Interviewer: The target is a DUF3168 domain-containing protein from Rhodococcus, with this sequence: MNITQYKQQIVDELEAIGVTVFAGGMRKQAPPYVQLYPAQNYIDVVKTTIGKNDFNIMVTFNLSIIAGPEDKDSTLDHLNSLTSKCLFVVKELDDVQVTSFVAVDQNGGRLLASNIAFSNTLNIQAVDL

The starting minibinder is: SRAEQKAARREAKSLAAEIARADLETVRRFAELSKERFGIDFSEAVRVHEEAEGDEPEPSREWRRHLGGFNEDFLRESRRLFREALAQ

The predicted pose of the binder on its target:
């Protein structure tokens, strides 16, 4: 499985539980939504090989979760729900952490948001290239 | 399949934890067997293990990094080699 296929698998799993997710460039979108982004240390090459035709990488992503306006009473409950749903999808992966849970400035307003970081090791074979 | 990927991930975590708890002599022997029989180079994971002191999480995380790309069949073979290293 290559990185693109893995990213799409995460998108498909989130969509299967009713989470709207974007894995590319930002579109104009009203909350709620989730963005799947590469983390700062996105690809780490693992020097272990099984043979001459494969290699391992660890990929690290962020799920940026935007729930809605900070000043709306229901937004915190909605963010809690979205964060829990995203955690359910990634819970068995590596280094899972809710790295932030804050209000952010976006599009002229303050939105309540959270972020989940996670990692997974992929075995990349020549046939996957 | 998704079920196979989840099973492999669980096995990799379990094996990594077992290796991380083993003494250095066993870990080195496992790495030697893996190199000899499968051509696998675990020297980075062994180095992290050698440098760890006390109850540190780094060896378990490093072993997961190396094992996490393997399928279930290969993880079973790796577990057999680890058991062989334990027995020596």
């Amino acid at each position: 499985m290559n990185i693109t296929q893995y990213k799409q698998q995460i998108v498909d799993e989130l969509e299967a539980i009713g989470v709207t997710v974007f894995a590319g460039g930002m579109r104009k979108q009203a909350p709620p939504y989730v963005q799947l982004y590469p983390a700062q240390n996105y690809i780490d090459v693992v020097k272990t090989t099984i043979g001459k035709n494969d290699f391992n990488i660890m990929v690290t992503f962020n799920l940026s979760i935007i729930a809605g306006p900070e000043d709306k009473d229901s937004t915190l409950d909605h963010l809690n729900s979205l964060t829990s749903k995203c955690l359910f999808v990634v819970k068995e992966l590596d280094d899972v952490q809710v790295t932030s849970f804050v209000a952010v400035d976006q599009n002229g307003g303050r939105l309540l948001a959270s972020n989940i970081a996670f990692s997974n090791t992929l075995n990349i074979q020549a046939v996957d290239l | 399949s998704r079920a196979e990927q989840k099973a492999a991930r669980r096995e990799a975590k379990s094996l990594a934890a077992e290796i991380a708890r083993a003494d250095l002599e066993t870990v080195r022997r496992f790495a030697e067997l893996s190199k000899e029989r499968f051509g696998i180079d675990f020297s980075e994971a062994v180095r992290v293990h050698e440098e760890a002191e006390g109850d540190e999480p780094e060896p378990s995380r490093e072993w997961r990094r190396h094992l996490g790309g393997f399928n279930e069949d290969f993880l079973r073979e790796s577990r057999r080699l680890f058991r062989e290293a334990l027995a020596q």

Designer: Every structure and binding outcome here is a computer prediction, with nothing measured in a laboratory.

Interviewer: What do the binder mutations Q5R and F74S do?

Designer: Predicted binding is reduced. In the starting binder, Gln5 in helix 1 hydrogen-bonds to target Gln9, and Phe74 in helix 5 rests against target Ile50. The variant cannot be placed reliably, so either change could be responsible.

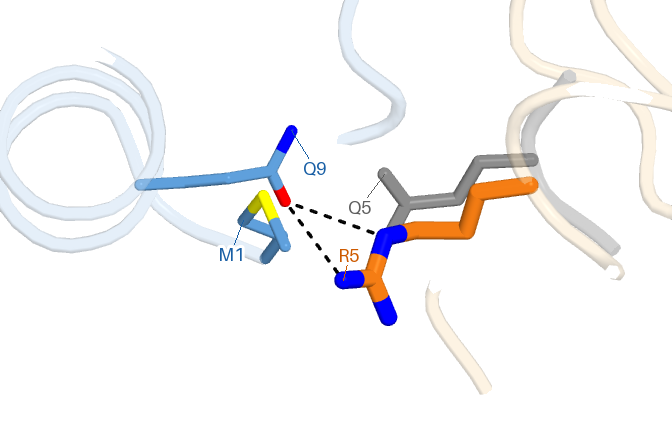
Q5R near target Met1 and Gln9, with the old side chain gray, the new one orange and target residues blue. In every panel, a dashed line is a polar contact in that particular model; the text goes by what most predictions agree on, which may be fewer bonds.

Interviewer: And K13R with G68A?

Designer: That is a poorer predicted binder than the start. Binder Lys13 in helix 1 only grazes target Glu92, as binder Gly68 in helix 4 does target Thr121. Both replacements add bulk, but without a trustworthy structure, crowding is only a guess.

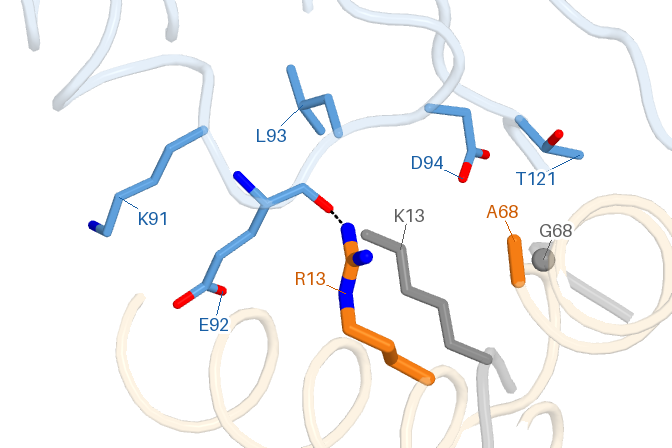
K13R and G68A with target Lys91, Glu92, Leu93, Asp94 and Thr121.

Interviewer: What if G68A comes with Q5P?

Designer: It is predicted to bind more weakly, with no dependable placement. Proline cannot reproduce glutamine's hydrogen bond to target Gln9 and may distort helix 1, although G68A could also contribute.

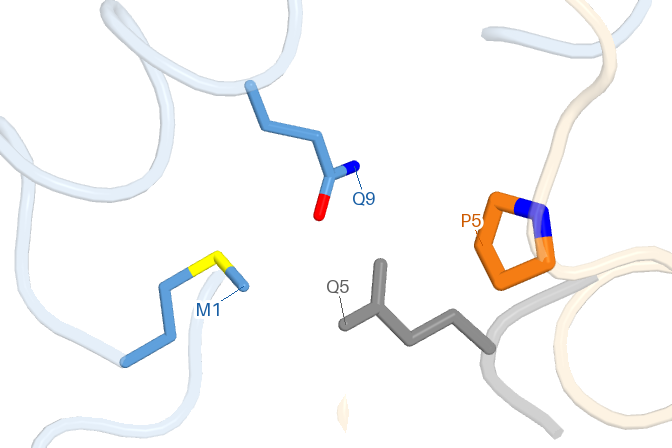
Q5P laid onto the earlier design's pose, near target Met1 and Gln9.

Interviewer: How about F42Q and R65H?

Designer: Predicted binding is reduced, and the arrangement is uncertain. The binder's loop residue Phe42 lies against target Thr48. Its Arg65, in helix 4, forms a salt bridge with target Asp44 and touches target Val46 and Met58. Histidine, shorter and mostly neutral, probably cannot do both jobs.

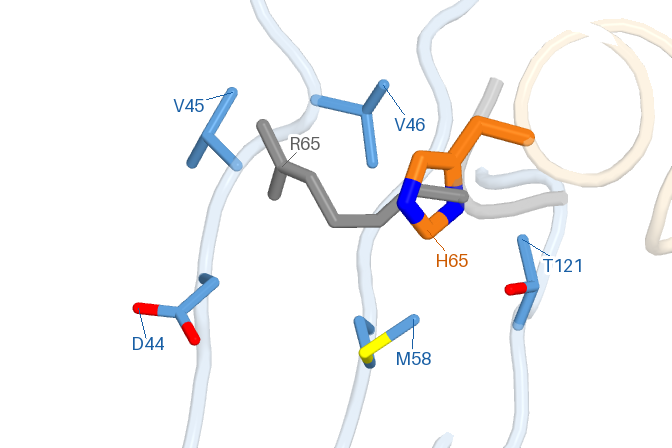
R65H with target Asp44, Val45, Val46, Met58 and Thr121.

Interviewer: What happens with R2F, K6M, P57E and E58R?

Designer: Predicted binding is greatly improved, and all four carry forward into the best design so far. In helix 1, binder Arg2 touches only target Glu13, whereas Phe2 nestles among target Gln9, Ile10, Glu13 and Val89. Binder Lys6 hardly reaches target Glu92, but Met6 lies against both it and target Leu93. Elsewhere, binder Arg10 now leans on target Glu92, and binder Arg64 gains a salt bridge to target Asp95.

Burying nonpolar surface plausibly explains the gain, since binder positions 57 and 58 in helix 4 make no lasting contact, but no mutation is tested alone.

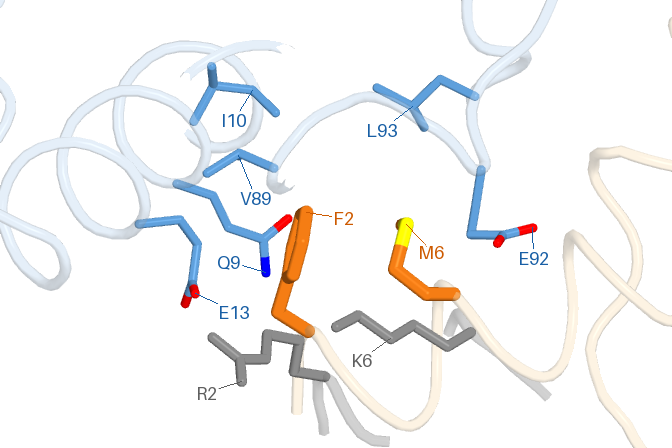
R2F and K6M with target Gln9, Ile10, Glu13, Val89, Glu92 and Leu93.

Interviewer: On that design, what about Q5Y, R10K, K13H and R61K?

Designer: The variant is a poorer predicted binder. Its Tyr5 gains contacts with target Met1, Asn120 and Thr121, and its Lys61 in helix 4 keeps the salt bridge to target Asp95. However, binder Lys10 lets go of target Glu92, and binder His13 loses lysine's salt bridge and hydrogen bond to that residue. Those losses may outweigh the gains.

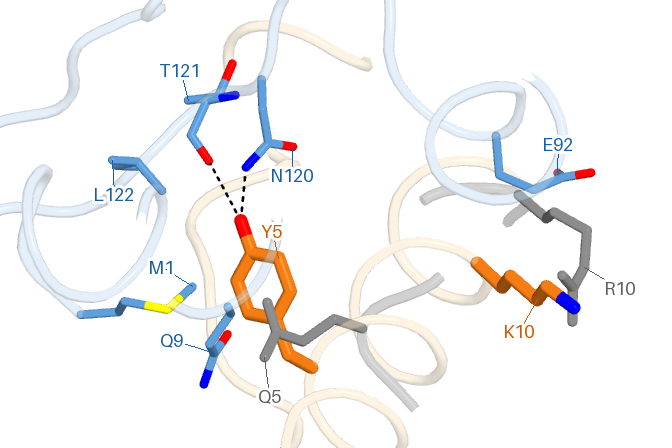
Q5Y and R10K with target Met1, Gln9, Glu92, Asn120, Thr121 and Leu122.

Interviewer: And F2H with R10N?

Designer: By the model, it is far less likely to bind. No reliable complex emerges, but polar histidine may suit target Ile10 and Val89 less than phenylalanine does, and asparagine may be too short to reach target Glu92.

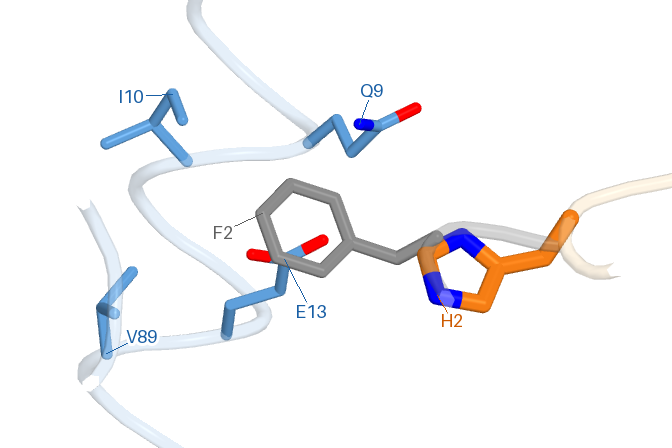
F2H with target Gln9, Ile10, Glu13 and Val89.

Interviewer: What do F2E and F70Y give?

Designer: Predicted binding is sharply reduced. Binder Glu2 replaces the ring's packing with a negative charge near target Glu13, which probably repels it. In a binder loop, Tyr70 meets target Asn123, whereas Phe70 covers target Ile50.

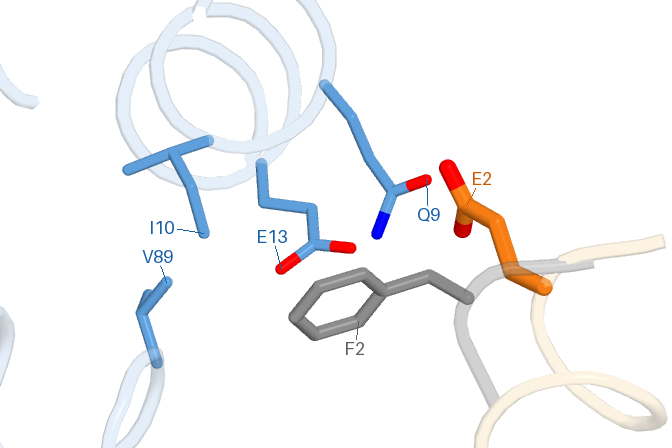
F2E with target Gln9, Ile10, Glu13 and Val89.

Interviewer: How does Q5T with F70I fare?

Designer: It is predicted to bind more weakly. Binder Thr5 hydrogen-bonds to target Gln9, which glutamine only brushes in the best design so far. Binder Ile70 loses contact with target Ile50, suggesting that phenylalanine's reach matters as well as its nonpolar character.

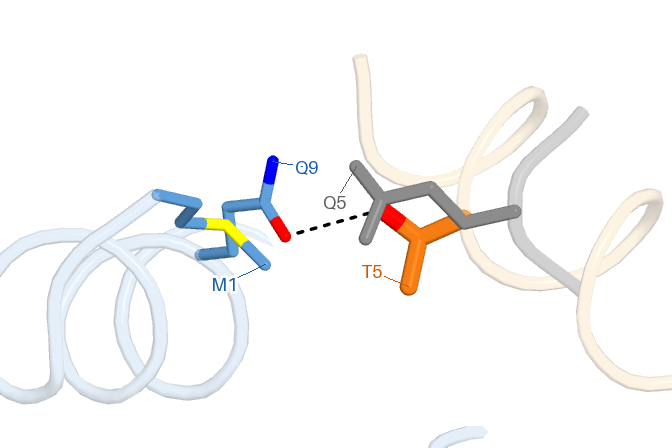
Q5T with target Met1 and Gln9.

Interviewer: And F2R with E44H?

Designer: That is a much poorer predicted binder. Its Arg2 forms a salt bridge with target Glu13 and a hydrogen bond to the backbone of target Val89, but lacks the ring's broad packing. In binder helix 3, His44 scarcely keeps glutamate's contact with target Lys47. The new polar bonds apparently cannot compensate.

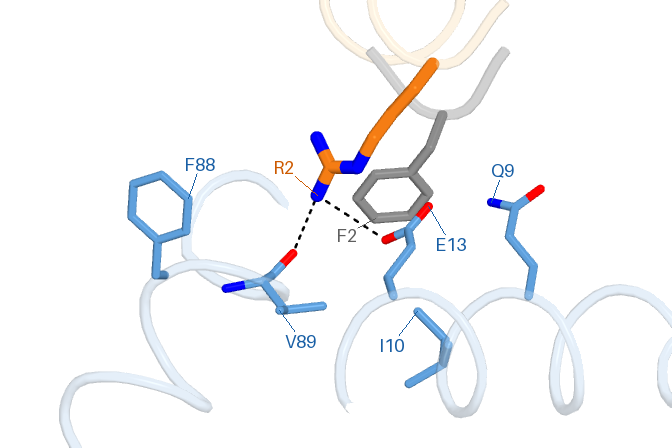
F2R with target Gln9, Ile10, Glu13, Phe88 and Val89.

Interviewer: What about E44W and G69T?

Designer: Predicted binding is greatly reduced. Binder Trp44 touches target Thr48 instead of Lys47, and the binder's loop residue Thr69 presses against target Thr121, Leu122 and Asn123, where glycine makes little contact. Binder Arg61 loses its salt bridge to target Asp95, so the added bulk may shift the fit.

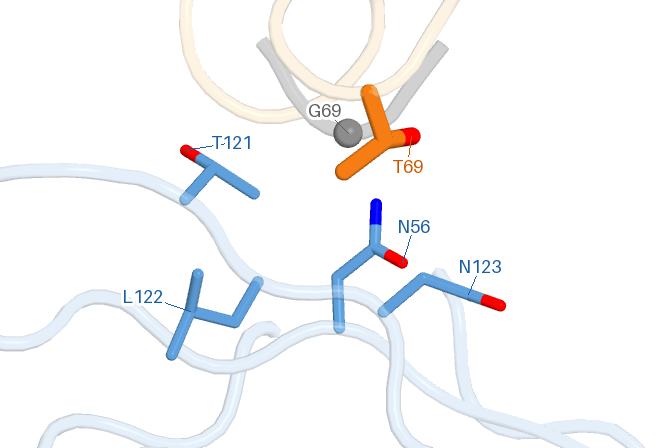
G69T with target Asn56, Thr121, Leu122 and Asn123.

Interviewer: What follows from R9G and R64L?

Designer: The variant is far less likely to bind, by the model, and has no convincing placement. Binder Arg9 in helix 1 hydrogen-bonds to target Asn120, while binder Arg64 in helix 4 pairs with target Asp94 and Asp95. Neither replacement can supply those side-chain bonds, and glycine may also loosen the helix.

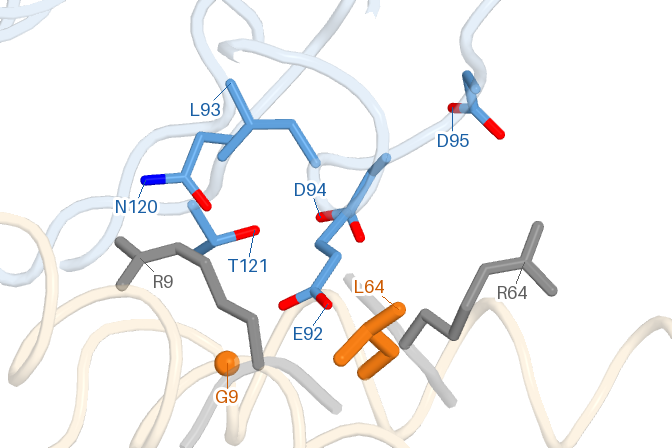
R64L and R9G with target Glu92, Leu93, Asp94, Asp95, Asn120 and Thr121.

Interviewer: And F2K with R65F?

Designer: It is predicted to bind much more weakly. The new contacts are unclear, but lysine brings charge to a partly nonpolar patch, and phenylalanine cannot form arginine's salt bridge with target Asp44.

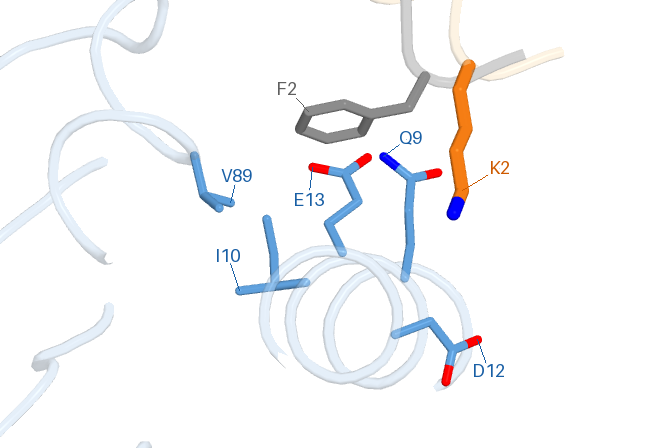
F2K with target Gln9, Ile10, Asp12, Glu13 and Val89.

Interviewer: How about F74Q and S78L?

Designer: Predicted binding is improved, so both helix 5 mutations join the best design so far. Binder Gln74 only skims target Ile50, which Phe74 lies against, and binder position 78 has no persistent contact before or after. Binder Arg64 also loses its salt bridge to target Asp95. The contacts do not explain this gain.

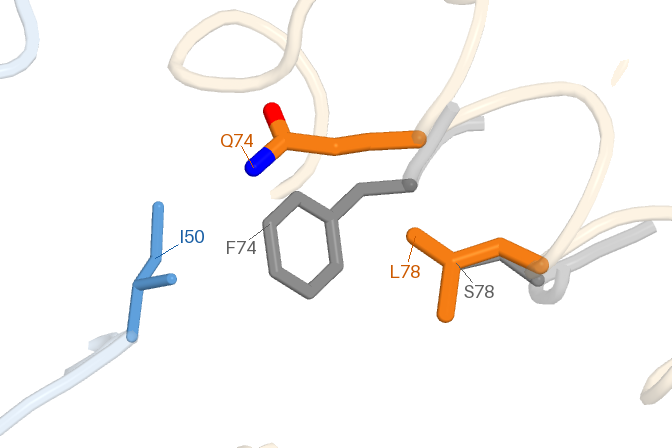
F74Q and S78L with target Ile50.

Interviewer: What do M6Y, R9T, H66Q and G68N do?

Designer: They make a far poorer predicted binder, whose position is uncertain. They alter binder Met6 against target Glu92 and Leu93, binder Arg9 bonded to target Asn120 and Thr121, binder His66 against target Val46 and Thr48, and binder Gly68 beside target Thr121. Any of these disturbances could matter.

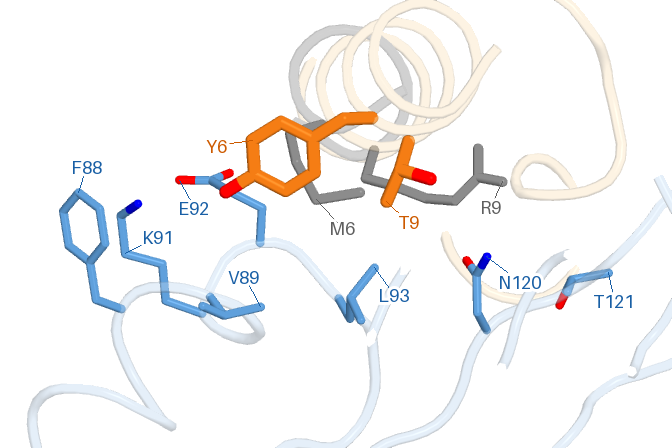
M6Y and R9T with target Phe88, Val89, Lys91, Glu92, Leu93, Asn120 and Thr121.

Interviewer: And H66S with E72A?

Designer: This variant is predicted to bind more tightly and becomes the best design so far. In helix 4, binder Ser66 keeps histidine's hydrogen bond and packing with target Thr48 but gives up target Val46. Binder position 72 in helix 5 has no regular contact either way, and binder Arg64 regains its salt bridge to target Asp95. Serine may let helix 4 settle better, or alanine may stabilize helix 5.

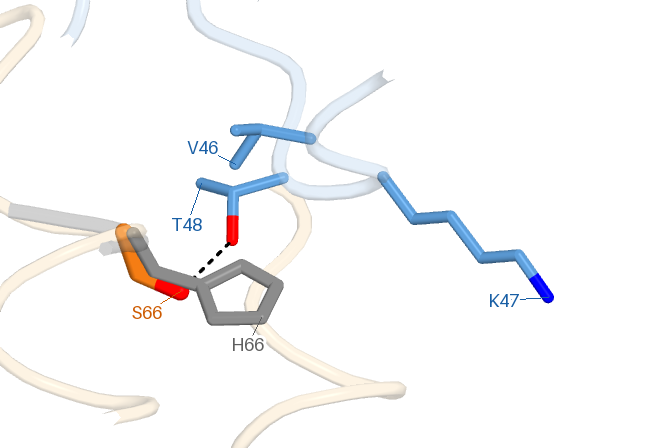
H66S with target Val46, Lys47 and Thr48.

Interviewer: What about R10E, K13R, G68A and Q74D?

Designer: Predicted binding is strongly reduced, with no reliable structure. Binder Arg10 and Lys13 both engage target Glu92, so glutamate at position 10 may be repelled. The other mutations reshape the partner in that salt bridge, add bulk near target Thr121 and put charge near target Ile50.

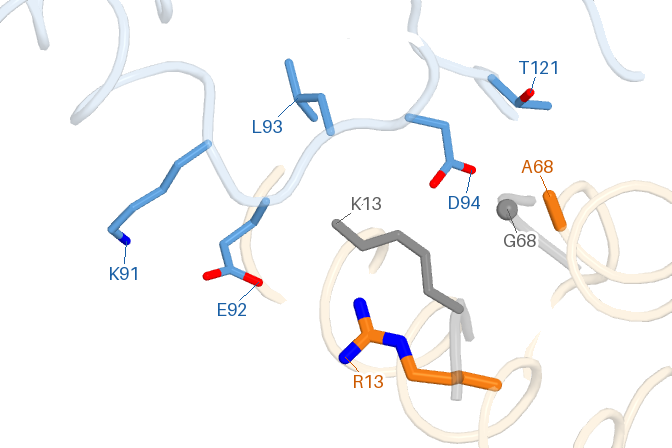
K13R and G68A with target Lys91, Glu92, Leu93, Asp94 and Thr121.

Interviewer: How do R9Q and R61N fare?

Designer: By the model, the variant is much less likely to bind. Binder Gln9 keeps contact with target Glu92 and Asn120 but loses the hydrogen bond to target Thr121's backbone. Binder Asn61 has no salt bridge to target Asp95, and binder Lys13 loses its bridge to target Glu92. Although binder Arg64 gains one to target Asp94, removing two positive charges probably hurts on this acidic loop.

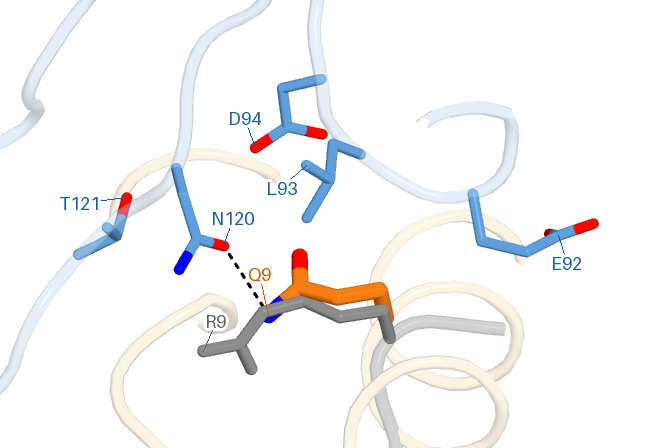
R9Q with target Glu92, Leu93, Asp94, Asn120 and Thr121.

Interviewer: And Q5E, R10E, K13R and S34L?

Designer: That variant is predicted to bind far more weakly and cannot be positioned with confidence. Binder Gln5 only brushes target Met1 and Gln9, and binder Ser34 in helix 2 has no sustained contact. Disrupting the hold of binder Arg10 and Lys13 on target Glu92 is a plausible cause, though unproven.

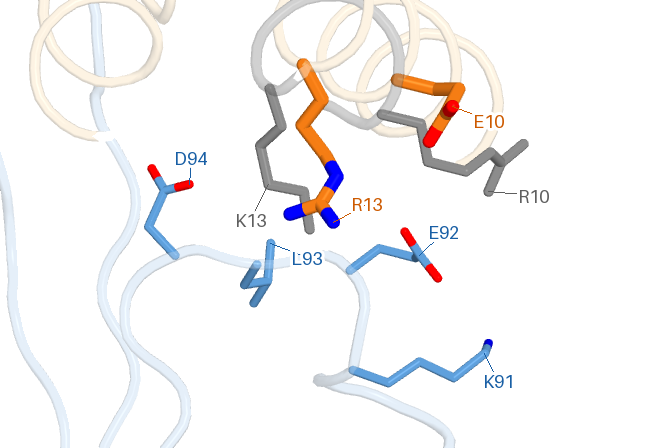
K13R and R10E with target Lys91, Glu92, Leu93 and Asp94.

Interviewer: Which design is best overall?

Designer: The one carrying R2F, K6M, P57E, E58R, H66S, E72A, F74Q and S78L. It is a far better predicted binder than the start, with a confidently modelled interface.

Its sequence is: SFAEQMAARREAKSLAAEIARADLETVRRFAELSKERFGIDFSEAVRVHEEAEGDEERPSREWRRSLGGFNADQLRELRRLFREALAQ

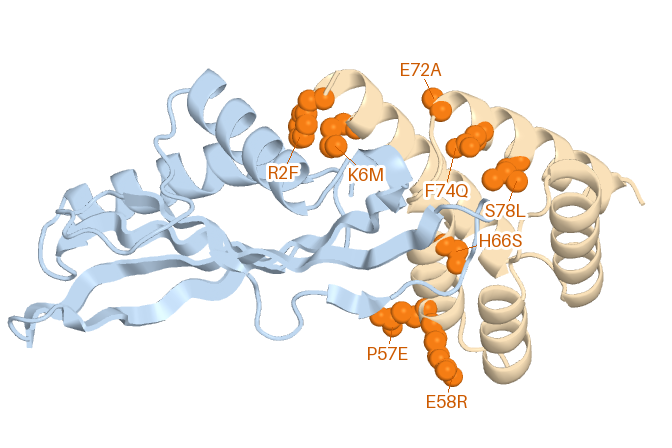
The whole final complex, with the target pale blue, the binder pale orange and side chains that differ from the start as orange spheres.

Interviewer: What does this target want from a binder?

Designer: The predictions favor nonpolar side chains early in binder helix 1: Phe2 against target Gln9, Ile10, Glu13 and Val89, and Met6 against target Glu92 and Leu93. They also favor positive charges facing the target's acids, with binder Arg9, Arg10 and Lys13 at target Glu92, binder Arg61 and Arg64 at target Asp95, and binder Arg65 at target Asp44. Binder Arg9 also hydrogen-bonds to target Asn120 and Thr121.

Along the target loop from Lys47 to Ile50, the favored binder offers a backbone hydrogen bond from Asp41, packing from Glu44, the rings of Phe42 and Phe70, and a small hydrogen-bonding Ser66.

The predictions disfavor polar or charged residues at binder position 2, extra bulk at Gly68 and Gly69, and removing or reversing those positive charges. Because every variant combines mutations, each of these preferences remains an inference.